Interviewer: Our binder covers a patch of strands, loops and helix on a DUF4440 domain-containing protein from Bacillota, where hydrophobic side chains lie among polar and charged ones.

The target sequence is: MNNVMEISEKIWKSLKEIDSDTLMDLVHSNAVFVHMGVTLSRDEEINIIKSREIIYKHVAFEEKTIHEFDTTVILLNKVKLTAIVSGNEVINPFVVTEIYTKINEELKLASFSYTRINY

The starting minibinder, 89 residues long, is: QKMPNDVWTEYEQFLVFRLVHLKVRSKALFEDHGIKPKTAEDVVEALENSSDPIGKELAKELFALAEALGKLAGTKEEQIEKIGNPILQ

In silico complex, binder last:
Amino acid sequence: MNNVMEISEKIWKSLKEIDSDTLMDLVHSNAVFVHMGVTLSRDEEINIIKSREIIYKHVAFEEKTIHEFDTTVILLNKVKLTAIVSGNEVINPFVVTEIYTKINEELKLASFSYTRINY
Amino acid sequence: QKMPNDVWTEYEQFLVFRLVHLKVRSKALFEDHGIKPKTAEDVVEALENSSDPIGKELAKELFALAEALGKLAGTKEEQIEKIGNPILQ
């Protein structure tokens, strides 16, 4: 299985830098994103990022765990995300479930789901 | 156990994310059809009466968000403005 941690870091960087070309390369066209119970397509996620309605100001990466299957890799990524949402800065702790599937010998993101941590 | 952001409850953050989603989709619909609403009421009418079936879906979400938020705002007109004005921006 390819180095999923490097791919994940590129995706997080691209979300912060609004690099839609890199996102479209690393994220499967049928991928889904889940934010606070709202499900978005890849293109909807990119549109929200390009509109700057959600700005990824800072991501503190805390823990990563990896579960490998034949063609699928699940990365559980514990982060603290500082975002600007509609002009308001918010800081939320999440475990982000990132699911990757092998397409033509490359891993592509298939699902990106935020689970908020209640401490 | 403290949350990192005391400004918004989890429920309020959920509603804000729904509003962002509604705003982005509504603006894309209006742009695609050359619609330029001027008031929050124009936004509601444009969504409800759109020939695009996505418009009715967005109108349903607008009213659901207005109901969730609008008891804080009072009148129905004020509730519509709380949702429609962000879409106009």

How do they meet?

Designer: Mostly through the binder's first helix. Its F14, F17, H21 and V24 cover a surface that includes target M36, V38, L40, I48 and V85. Binder Q13 hydrogen-bonds to target N92, while binder E10, K23 and R25 form salt bridges with target R116, E53 and E44, respectively. All structures and binding effects here come from computation, not measurement.

Interviewer: What does the binder mutation F14Y do?

Designer: It is predicted to stabilize the complex, and it is carried forward. Phenylalanine at this first-helix position rests against target M36. Tyrosine keeps that contact and also reaches target V38, so its slightly greater length probably covers the patch more fully.

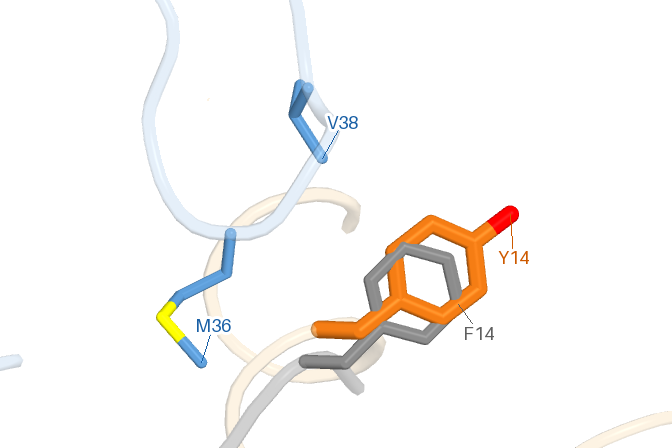
F14Y beside target M36 and V38, with the old side chain gray, the new one orange and target residues blue. In every panel, a dashed line is a polar contact in that particular model; the text follows the consensus of the predictions, so the two can differ.

Interviewer: What about K2W/Q13N?

Designer: That variant underperforms in silico and is dropped. Beforehand, binder K2 in the N-terminal loop has no lasting contact, while Q13 touches target M36 and bonds to N92. The variant cannot be placed reliably on the target. Asparagine may be too short for that bond, but neither mutation can be blamed alone.

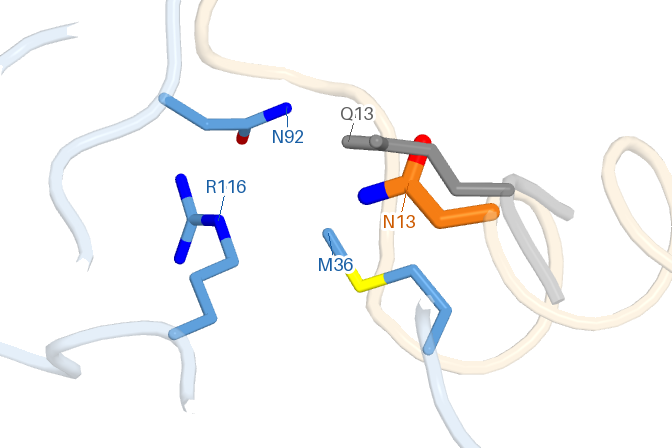
Q13N with target M36, N92 and R116.

Interviewer: And V20R, further along the first helix?

Designer: Predicted affinity is far lower, so valine stays. It lies against target I48 and E53, whereas the arginine variant has no dependable modelled position. Despite the nearby glutamate, I infer that a long, charged side chain suits this site poorly.

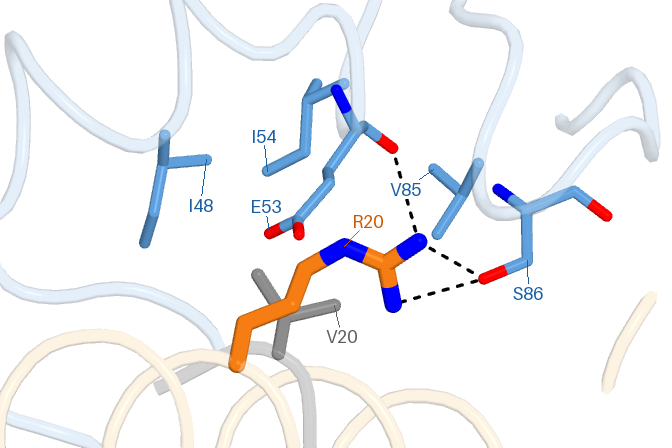
V20R with target I48, E53, I54, V85 and S86.

Interviewer: How does H21K fare?

Designer: It is predicted to bind better and becomes the best design so far. Histidine contacts target V38, L40 and E44, hydrogen-bonding to the last. Lysine leaves E44, keeps V38 and L40, and bonds to the backbone of target T39. Its flexible carbon chain may cover the hydrophobic residues while delivering an amine to the strand. Meanwhile, target M36 gains contact with binder E10 and loses it with Y14.

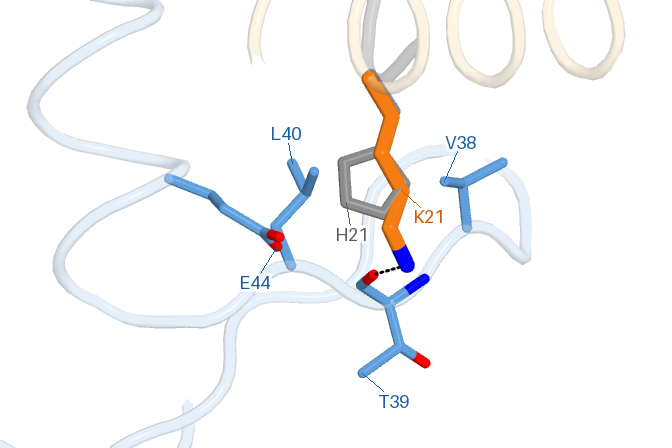
H21K with target V38, T39, L40 and E44.

Interviewer: What happens with V20L?

Designer: The predicted effect is positive, and leucine is kept. Both side chains meet target I48 and E53, so the partners alone don't explain the gain, though leucine plausibly fills the space better. Nearby, binder V24 picks up target E44, and binder K23 stops nestling against E53.

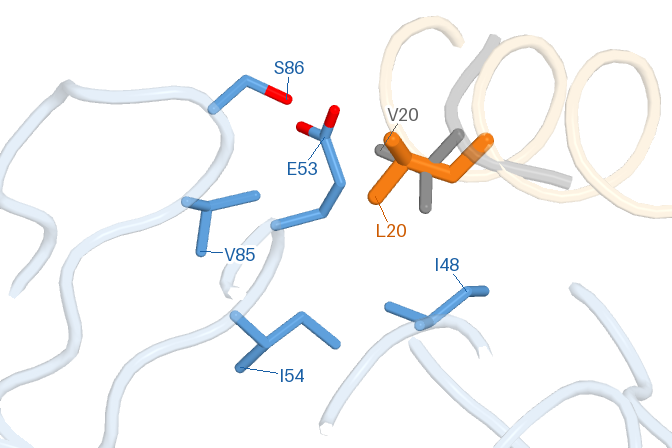
V20L with target I48, E53, I54, V85 and S86.

Interviewer: And W8P, in the loop before that helix?

Designer: Predicted binding is essentially unchanged, so the variant is not adopted. Tryptophan spreads across target V85, N88 and V90, while proline meets only V90. Either the large ring contributes little, or proline's rigidity makes up for the lost surface.

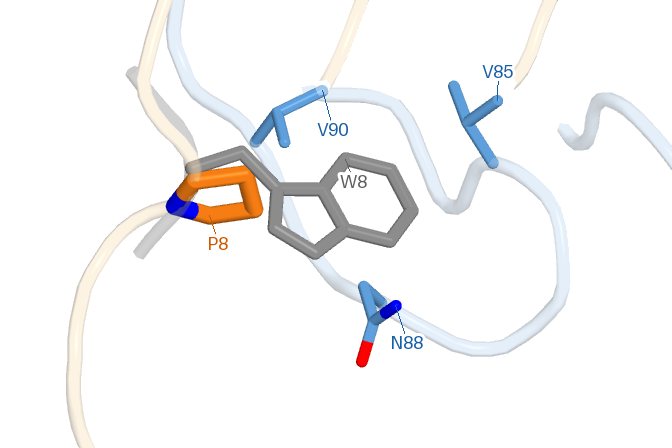
W8P with target V85, N88 and V90.

Interviewer: What about the combination W8P/P86F?

Designer: It outperforms the best design so far in silico, and both mutations are carried forward. Binder P8 again retains only target V90. In the binder's fourth helix, P86 has no regular partner, and its replacement just grazes target E53 and S86. Since W8P alone is neutral, P86F appears to make the difference, at least alongside P8, although such faint contact hardly explains why.

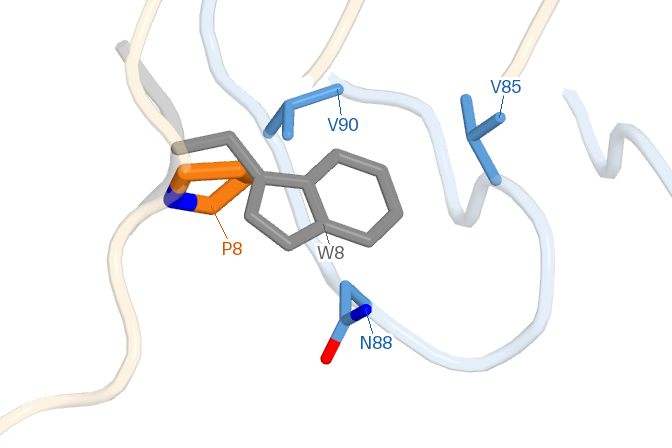
W8P, from W8P/P86F, with target V85, N88 and V90.

Interviewer: What does L20R do in this background?

Designer: It is predicted to destabilize the complex severely, so leucine remains. Arginine keeps target I48 and E53, adds I54 and bonds to the E53 backbone. However, binder Q13 loses target V90, and binder F17 loses target V85. Accommodating arginine seems to disturb packing elsewhere along the helix.

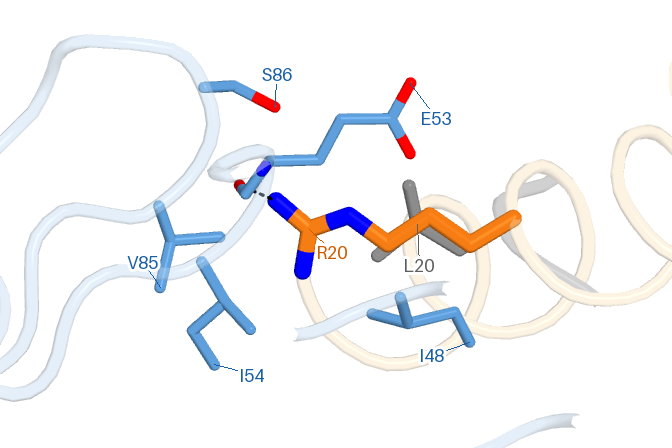
L20R with target I48, E53, I54, V85 and S86.

Interviewer: How about K23T?

Designer: The predicted effect is neutral, and lysine stays. Binder K23 forms a salt bridge with target E53, whereas threonine makes no persistent contact. The bridge may be worth little, as is common when water competes for the charges.

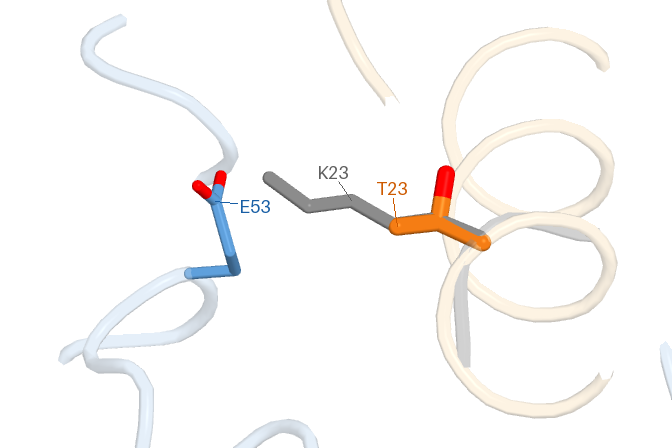
K23T with target E53.

Interviewer: And V16L/R18I, both in the first helix?

Designer: Predicted affinity is about level, so neither is kept. Binder V16 only brushes target V85 and S86, while leucine settles against V85 and N88. Isoleucine firms up binder R18's faint contact with target V38. The binder's N-terminus also gains hydrogen bonds to target G87 and N88, but its R25 loses target E44, salt bridge included. Gains and losses may cancel.

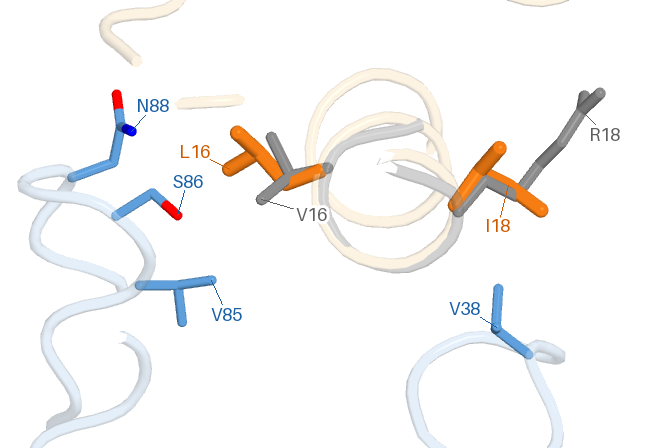
V16L/R18I with target V38, V85, S86 and N88.

Interviewer: What comes of Q13H?

Designer: This variant is predicted to bind worse and is set aside. Histidine preserves glutamine's contacts with target M36 and V90 but lacks the hydrogen bond to N92, and binder Y14 slips away from M36. Glutamine's reach and amide geometry probably matter, which would also fit the earlier variant containing asparagine.

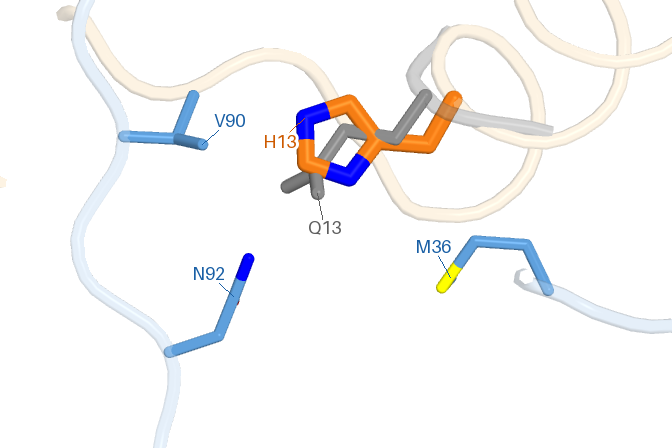
Q13H with target M36, V90 and N92.

Interviewer: And L20H?

Designer: It underperforms by a wide margin in silico, leaving leucine in place. Histidine still meets target I48 and E53 and adds a hydrogen bond to E53. Binder P8 and V16 gain target N88 and V85, respectively, but binder F17 loses V85 and R25 loses its bridge to target E44. The new bond may not repay the cost of putting a polar ring against a partly hydrophobic site.

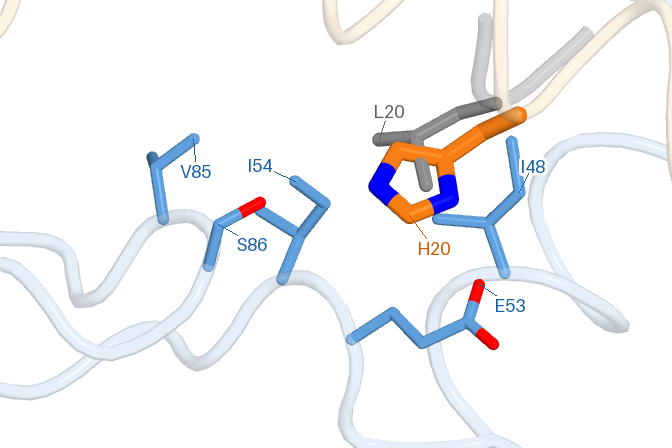
L20H with target I48, E53, I54, V85 and S86.

Interviewer: What does Q1F do at the binder's N-terminus?

Designer: Predicted affinity is higher, and the mutation is retained. Glutamine has no settled contact, whereas the backbone of F1 hydrogen-bonds to target S86 and N88. Binder K2 now lies against target G87, and binder M3 both touches and bonds to N88. In exchange, binder V24 loses target N47, and R25 loses target E44. F1's bonds don't involve its ring, so phenylalanine may help indirectly by changing how the tail lies.

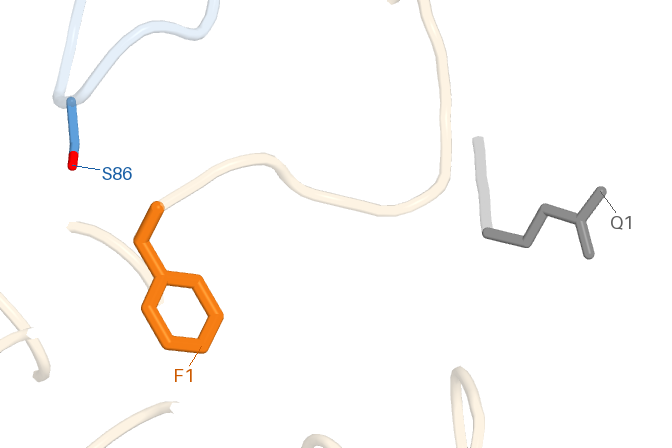
Q1F near target S86, with the old binder laid onto the new pose.

Interviewer: How does L20Y compare?

Designer: The predicted effect is strongly negative, so it is discarded. Tyrosine keeps leucine's partners, target I48 and E53, and bonds to the backbones of E53 and S86. Binder V24 regains target N47, but F1 loses its bonds to target N88 and the S86 backbone, and K2 no longer rests on target G87. The bulky ring may crowd the site and displace the tail.

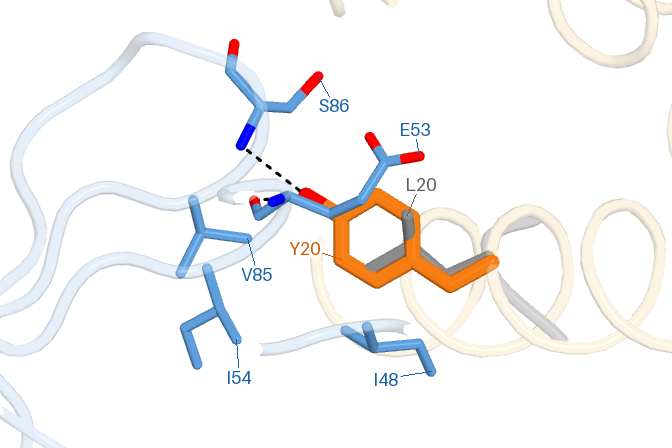
L20Y with target I48, E53, I54, V85 and S86.

Interviewer: What about L65I/K76E?

Designer: It makes no appreciable difference in silico and is not taken up. These positions lie in the binder's third and fourth helices, and neither engages the target consistently before or after, which probably explains why even a charge reversal is tolerated.

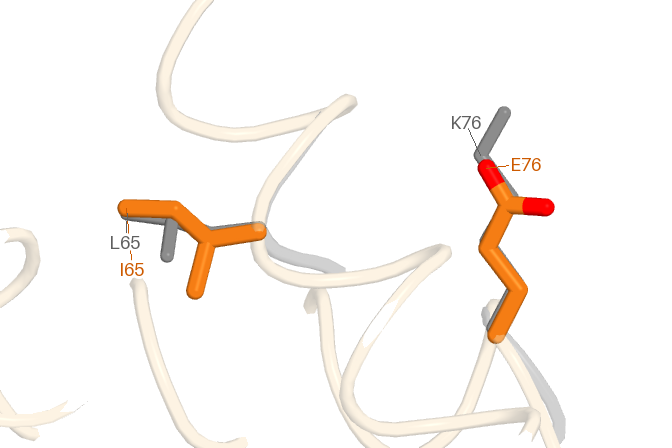
L65I/K76E, with no target residue close enough to be drawn.

Interviewer: And N85D?

Designer: The variant is predicted to bind about equally well, so asparagine stays. Neither side chain at this position in the binder's fourth helix holds a target contact, leaving the added charge without an evident partner there.

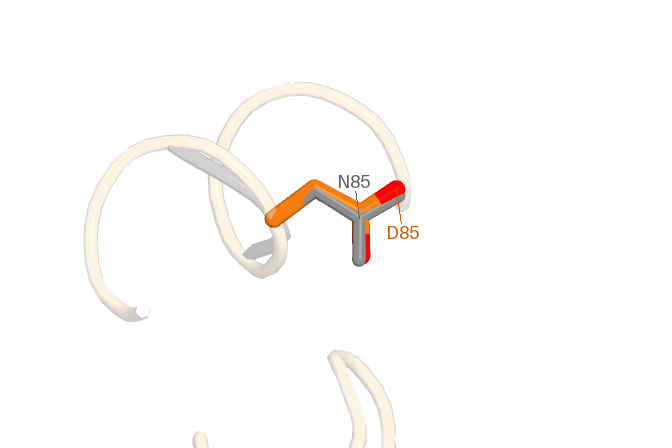
N85D, with no target residue near enough to be shown.

Interviewer: Which design is best overall?

Designer: The one carrying Q1F/W8P/F14Y/V20L/H21K/P86F. It is predicted to bind far better than the start, and its interface is modelled with confidence.

Its sequence is: FKMPNDVPTEYEQYLVFRLLKLKVRSKALFEDHGIKPKTAEDVVEALENSSDPIGKELAKELFALAEALGKLAGTKEEQIEKIGNFILQ

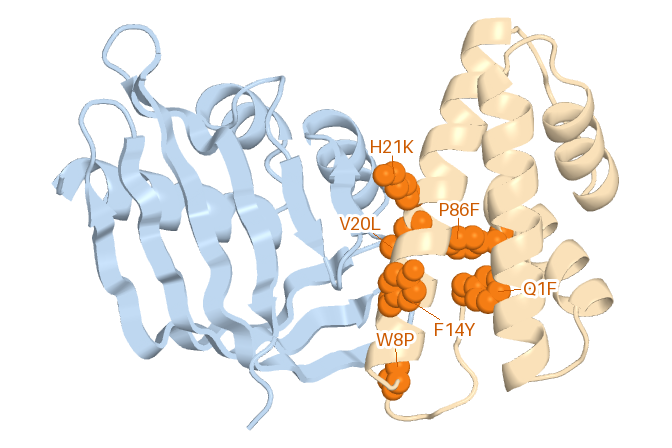
The whole final complex, with the target pale blue, the binder pale orange and side chains that differ from the start as orange spheres.

Interviewer: So what does this target want from a binder?

Designer: The predictions favor a helix that covers its hydrophobic patch and adds well-placed hydrogen bonds. Binder Y14 spans target M36 and V38, while F17, never varied here, sits among target H35, M36, V38, I54 and V85. Glutamine is preferred at binder position 13 to reach target N92, and lysine at 21 to cross target V38 and L40 and bond to the T39 backbone. Binder position 20 favors a medium-sized aliphatic side chain against target I48 and E53, with leucine ahead of valine.

Beyond the helix, the predictions favor phenylalanine at binder position 1, with the tail's backbone bonded to target S86 and N88, and at position 86 alongside P8. The binder's W8 ring and K23 salt bridge appear dispensable. The predictions argue against histidine at 13, and most strongly against arginine, histidine or tyrosine at 20, where added hydrogen bonds come with lost contacts elsewhere.